Nanobody designs against a DUF1801 domain-containing protein from Actinomycetota

Target sequence: MPSPKRIDVDDFYAQLPEIARPHLGQLRELCRASLPDAEEVLHWNQPAFVQDGTRLVALQAFGKHCSLRFPTRLFAEHRSRVEGVGYEAGEGFVKLPYDRGLPVDVLRSLVEARRQEYAATGAGW

Starting nanobody, numbered sequentially along the chain: QVQLQESGGGLVQAGGSLRLSCAASERLFGFIGVGWFRQGPGKEREFAAAIQFVLGITYYADSVKGRFTISRDNDKNTVYLQMNSLKPDDTAVYYCAARDFATSRDYGGEKDYNYWGQGTQVTVSS

A model of the two together, with the target as the first chain:
Amino acid sequence: MPSPKRIDVDDFYAQLPEIARPHLGQLRELCRASLPDAEEVLHWNQPAFVQDGTRLVALQAFGKHCSLRFPTRLFAEHRSRVEGVGYEAGEGFVKLPYDRGLPVDVLRSLVEARRQEYAATGAGW
Amino acid sequence: QVQLQESGGGLVQAGGSLRLSCAASERLFGFIGVGWFRQGPGKEREFAAAIQFVLGITYYADSVKGRFTISRDNDKNTVYLQMNSLKPDDTAVYYCAARDFATSRDYGGEKDYNYWGQGTQVTVSS
């Protein structure tokens, strides 16, 4: 398979089922605003924001929910905040059902925490 | 299917104000943003203003900055364009459009807007 940089990430969004488009579109815009120096690429058939070759965050779309993914070490420090506002979380990700609003303040803080971790240490995934 | 309806257009003297509304048939704020575009007599349609919903970031064409303000009312599923200090050059049909998918970071590009209203006429007399 060619590298992810040869796959059009815009095509991922264009092929989203209608139920997923509002959430995935909003997550994309949140990440674009929060990660101004990152490039969006398709990695393992999923959108990822990459800065200087380092993956910062990733998005996944499923039938009834989407997820925003982070390095497990970072997400562990913030997991209780996600669960405290009533959203399910897994190892390194928050589950975002399409029939609920996005917890924008929590998601912004997670993306910013990852940006700051990278800016301070260059930490990989 | 989303249907958009503009309202609030009309005739106004130069220096006056109008507020345009864009109402949606479905929850508009499940989309990523709304833009206003305008087409003056004999001109191509051009970008005026846009609002990104997730963070509330606003964008304006240079020709309207400081005079136009875009906002939204989540309770009424409506986006507004407040137009102050109107000039004859603002005479145009104003269209609202919604984007539920973005291929670029440029909120001024018509190609990223999937749903369009029918337009409302604004006429600014000298």

All structures and binding effects described here were computed, not measured.

Candidate 1. I57R was made in CDR2 of the starting design, and the predicted effect was strongly negative. The binder's I57 had only grazed target A33, and with arginine there the nanobody could not be placed reliably. Losing so slight a contact did not explain so large a change. The starting design remained the incumbent.

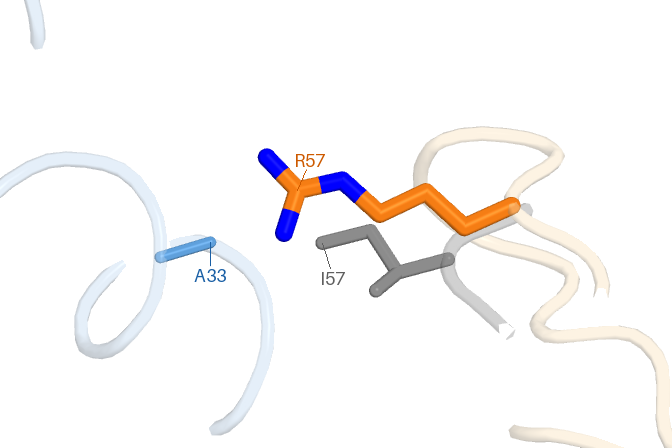
I57R near target A33, with the old side chain in gray, the new one in orange and target residues in blue. These views use one predicted model apiece and draw its polar contacts as dashes; some don't hold up in repeat predictions, and the text doesn't count them.

Candidate 2. With A102R in CDR3, predicted affinity decreased, and the substitution was dropped. The alanine had made a backbone hydrogen bond with target R28, which the arginine merely brushed. Binder F101 and T103 gained backbone hydrogen bonds with target R28 and R32, but lost their packing against A14 and D10, respectively. A long, positive side chain probably fitted poorly beside the target's arginines and shifted the loop.

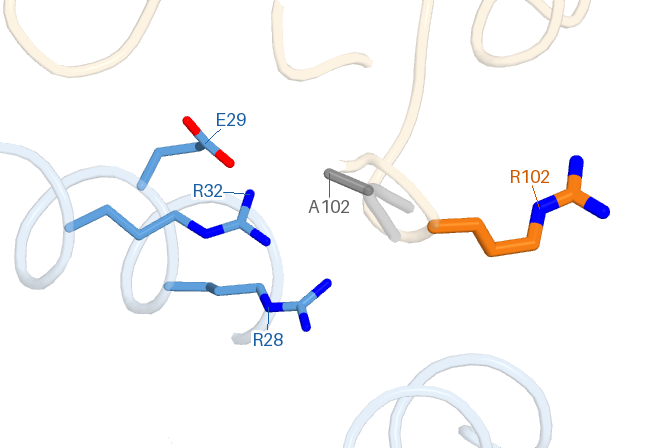
A102R with target R28, E29 and R32.

Candidate 3. G30E, F101L, Y107N and Y115F together were computed to be highly unfavorable, and no dependable binding geometry emerged. In the incumbent, binder F101 had rested against target D10, Y13 and A14, while Y107 had both packed against and hydrogen-bonded to target E29. Asparagine may have been too short to replace that tyrosine, though no substitution could be singled out. Binder G30 had only skimmed target P22, and Y115 had no lasting contact.

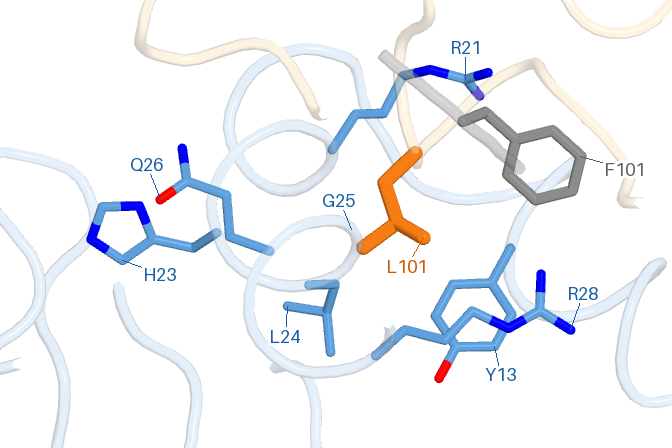
F101L overlaid on the earlier design's pose, with target residues including Y13, R21 and R28.

Candidate 4. F53L, T103I and D112N were combined, and predicted affinity increased, making this the incumbent. Binder T103 had lain against target D10. Isoleucine kept that contact, reached Y13 and made a backbone hydrogen bond with R32, its larger nonpolar side chain plausibly suiting the tyrosine ring. In CDR1, F29 settled against target R100 and G101, and F31 gained a backbone hydrogen bond with target Q26. Meanwhile binder I32 lost its packing with target E29, as did F101 with Y13 and A14. Positions 53 and 112 had no steady contact before or after, but the gain could be credited only to the set.

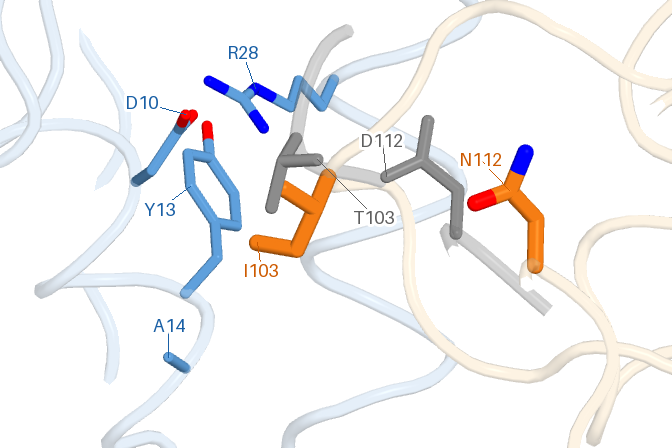
T103I and D112N, with target D10, Y13, A14 and R28.

Candidate 5. For F29N, I32Y and A102Q, the predicted effect was sharply negative, leaving the binding mode uncertain. Asparagine removed the ring that binder F29 had laid against target R100 and G101. Binder I32 had sat against target G25 and Q26, and A102 against G25 and E29, with backbone hydrogen bonds to R28 and R32. Glycine lets a partner approach a helix closely, so enlarging both residues facing G25 may have caused crowding.

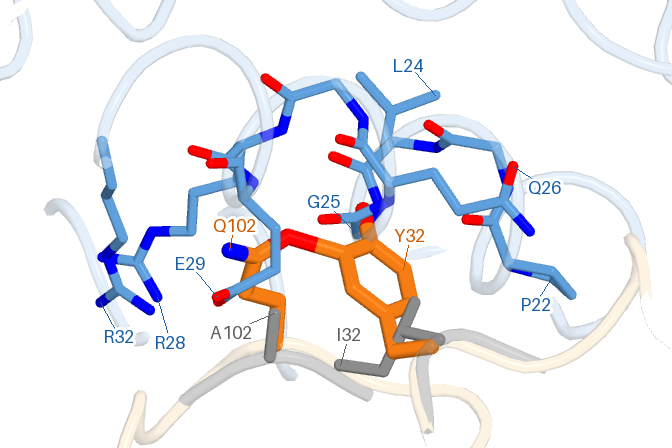
I32Y and A102Q overlaid on the earlier design's pose, with target residues including G25, Q26 and R28.

Candidate 6. V54R, D100L, F101L and N114F brought a steep decrease in predicted affinity, with no trustworthy placement of the binder. Its V54 had nestled among target Q26, E29, L30 and V104, a partly hydrophobic site that probably disfavored a charge. Leucine at 100 could not maintain the aspartate's salt bridge with target R21, which binder F101 had also leaned on and N114 had grazed. Either loss could have accounted for the result.

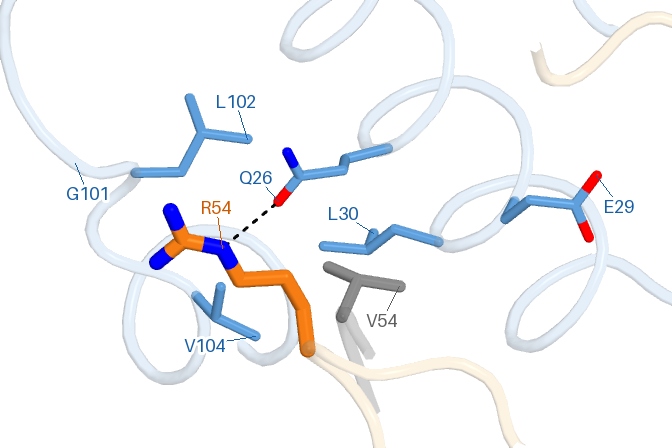
V54R with target residues including Q26, E29, L30 and V104.

Candidate 7. The set F29Y, F31M, S104A and R105G was computed to be very unfavorable, and its position on the target was unresolved. Binder F29 and F31 had both made backbone hydrogen bonds with target Q26. Such bonds need no particular side chain, but may have relied on the shape of CDR1. In CDR3, S104 had brushed target R32 and R105 had packed against it despite their like charges. Glycine removed that side chain and may have loosened the loop.

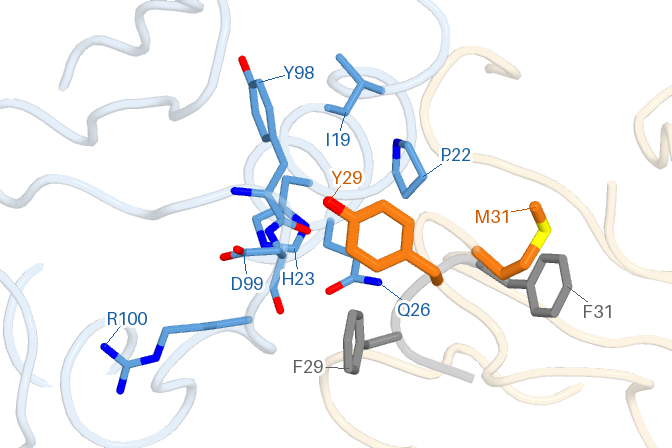
F29Y and F31M overlaid on the earlier design's pose, with target residues including P22, Q26 and R100.

Candidate 8. I57R was tried again, now on candidate 4, and the predicted effect was neutral. The isoleucine's faint contact with target A33 disappeared, and the arginine found no steady partner. This fitted a peripheral position and suggested that the result in candidate 1 had depended on the surrounding sequence. The incumbent stood.

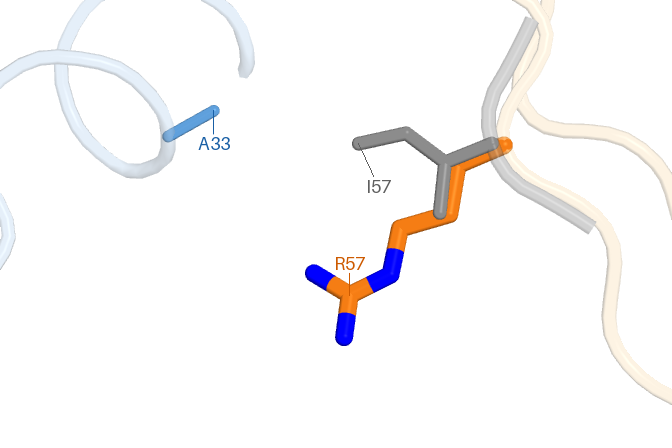
I57R beside target A33.

Candidate 9. Predicted affinity fell markedly with F29H, S104T and R105K. Histidine preserved the backbone hydrogen bond with target Q26 but lost the phenylalanine's packing against target R100 and G101, perhaps because its ring was smaller and more polar. Threonine made only glancing contacts with target E29 and R32, and lysine met R32 much as arginine had. Binder Q52 and Y107 also stopped packing against target E29, although I32 began to. These seemingly conservative substitutions had together disturbed both patches.

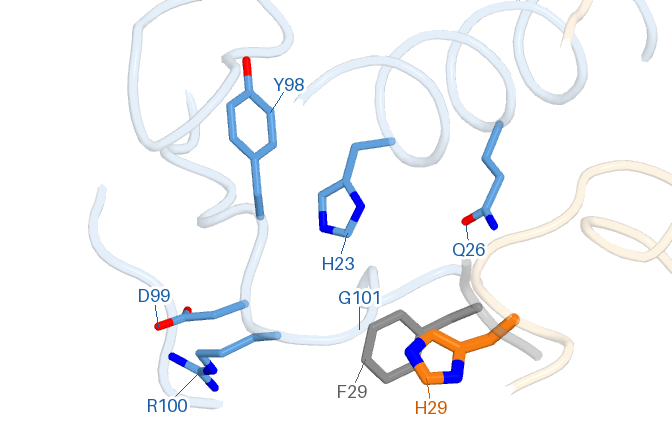
F29H with target residues including Q26, R100 and G101.

Candidate 10. D106S in CDR3 left predicted affinity essentially unchanged and was not kept. Neither side chain engaged the target steadily, so the aspartate's charge appeared dispensable. Binder I32 lost its packing against target Q26 at no evident cost.

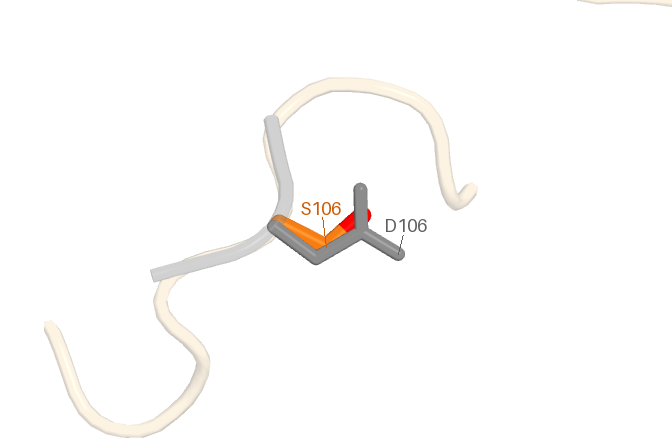
D106S, with no target residue close enough to be drawn.

Candidate 11. G30N in CDR1 was computed to be favorable and became the incumbent. Asparagine, like glycine, made only light contact with target P22, so the contacts did not explain the gain. It may have steadied the loop, since asparagine is less flexible than glycine yet tolerates some of the same unusual backbone angles.

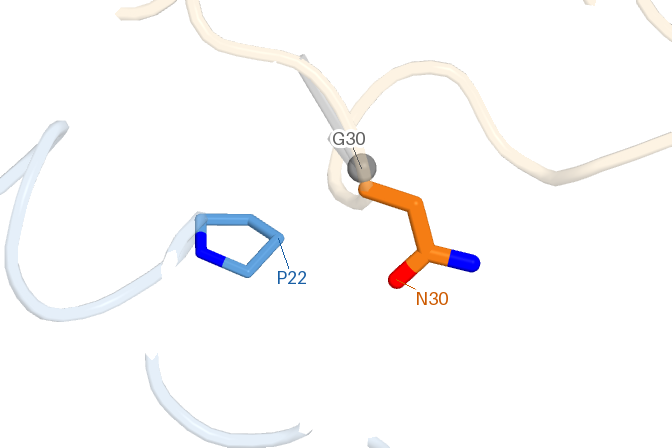
G30N beside target P22.

Candidate 12. F31L, L55F and D100H had a large negative predicted effect, and no credible complex was obtained. Binder F31 had supplied a backbone hydrogen bond with target Q26, and L55 had rested against target R108. Histidine at 100 removed the negative charge that had paired with target R21. As in candidate 6, losing the salt bridge was a plausible cause, though it was not tested alone.

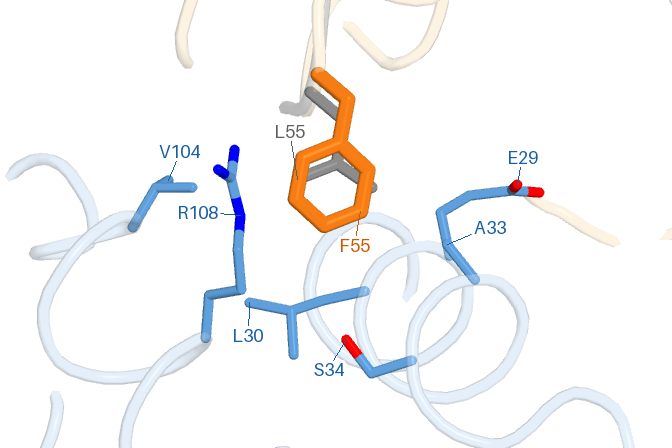
L55F with target residues including L30, V104 and R108.

Candidate 13. With N30L, F101W and I103G, predicted affinity decreased greatly. Binder I103 had by then been covering target D10, Y13 and A14, which glycine, lacking a side chain, could only skim. Tryptophan did not fill the gap, making weak contact with target A14 and R21 where phenylalanine had packed against R21. Leucine at 30 just brushed target P22 and Y98. Thinner CDR3 packing was the likeliest explanation, although the favorable N30 had also gone.

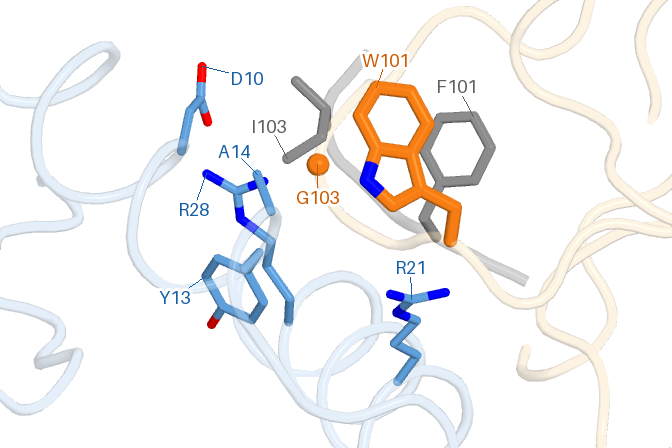
I103G and F101W, with target D10, Y13, A14, R21 and R28.

Candidate 14. I32K, V54T, A102V and Y107N proved strongly unfavorable in the computation, which did not settle on a reliable pose. Lysine put a charge where binder I32 had lain along target P22, G25 and Q26, and threonine added a hydroxyl where V54 had met target Q26 and V104. Valine added bulk opposite target G25, while asparagine replaced the tyrosine bonded to target E29. Any of these could have contributed.

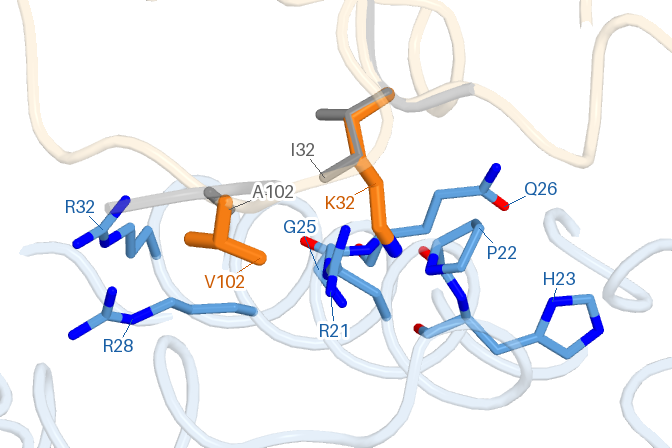
A102V and I32K overlaid on the earlier design's pose, with target residues including P22, G25, Q26 and R28.

Candidate 15. For V54F, I57R, F101Q and G108R, the predicted effect was positive, and all were carried into a new incumbent. Binder V54 had contacted target Q26 and V104. Phenylalanine extended this to L30 and L102, apparently filling the hydrophobic site more completely. Nearby, binder Q52 gained a hydrogen bond with target E29, and L55 gained packing against E29 and L30. Glutamine at 101 still lay against target R21, so that contact needed no ring. Neither new arginine touched the target steadily. The contacts pointed to V54F, but no variant isolated it.

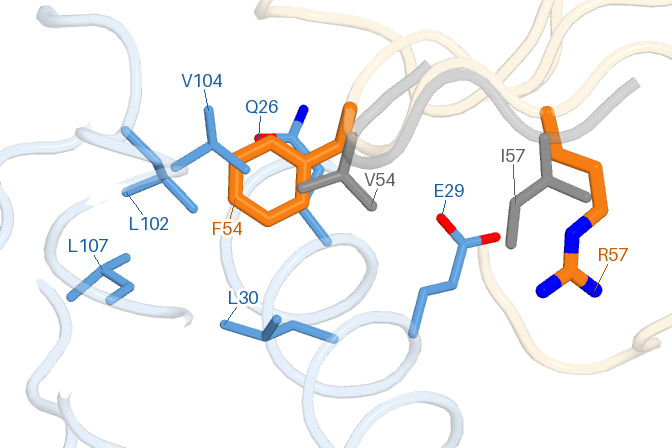
V54F and I57R, with target residues including Q26, L30, L102 and V104.

Candidate 16. F29Q, F54A and R105E lowered predicted affinity drastically, and the binder's placement became unreliable. The substitutions removed the ring of binder F29 from target D99, R100 and G101, and that of F54 from target Q26, L30, L102 and V104. Glutamate at 105 might have been expected to attract target R32, but any such benefit did not offset the likely loss of packing.

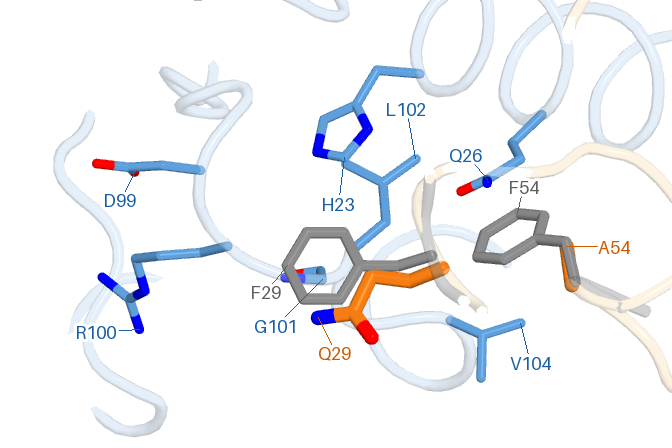
F29Q and F54A overlaid on the earlier design's pose, with target residues including Q26, R100, L102 and V104.

Candidate 15 was the best design overall, with a confidently modelled interface and a large predicted improvement over the start. It carried G30N, F53L, V54F, I57R, F101Q, T103I, G108R and D112N.

Final sequence: QVQLQESGGGLVQAGGSLRLSCAASERLFNFIGVGWFRQGPGKEREFAAAIQLFLGRTYYADSVKGRFTISRDNDKNTVYLQMNSLKPDDTAVYYCAARDQAISRDYRGEKNYNYWGQGTQVTVSS

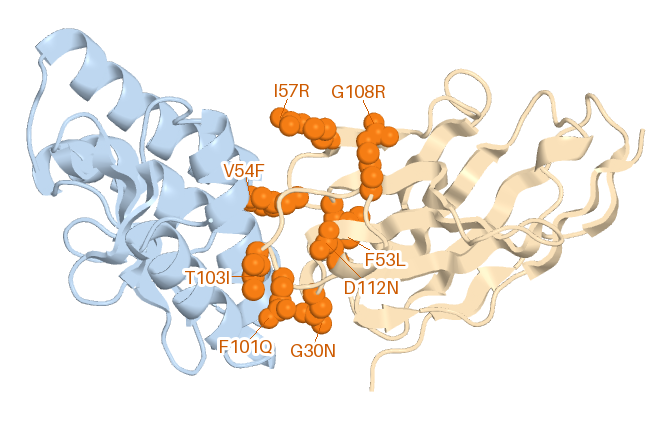
The final complex, with the target in pale blue, the binder in pale orange and side chains that differ from the start as orange spheres.

The predictions favored a binder that lay along the target helix spanning R21 to R32, with nonpolar side chains on the patches around it. These were phenylalanine at binder position 54 against target L30, L102 and V104, phenylalanine at 29 against target D99 to G101, and isoleucine at 103 against target D10, Y13 and A14. On the helix itself, they favored binder D100 for the salt bridge with target R21, Q52 and Y107 for hydrogen bonds with target E29, and aliphatic I32 and small A102 opposite target G25. Asparagine was preferred to glycine at binder position 30, while 101 accepted glutamine and 106 accepted serine.

The predictions argued against bulk or positive charge at binder position 102, small or polar residues at 54, and removal of F29, D100, the I103 side chain or Y107. Apart from G30N, D106S and A102R, these preferences rested on contacts and on substitutions made in groups, so they were less certain for any single position.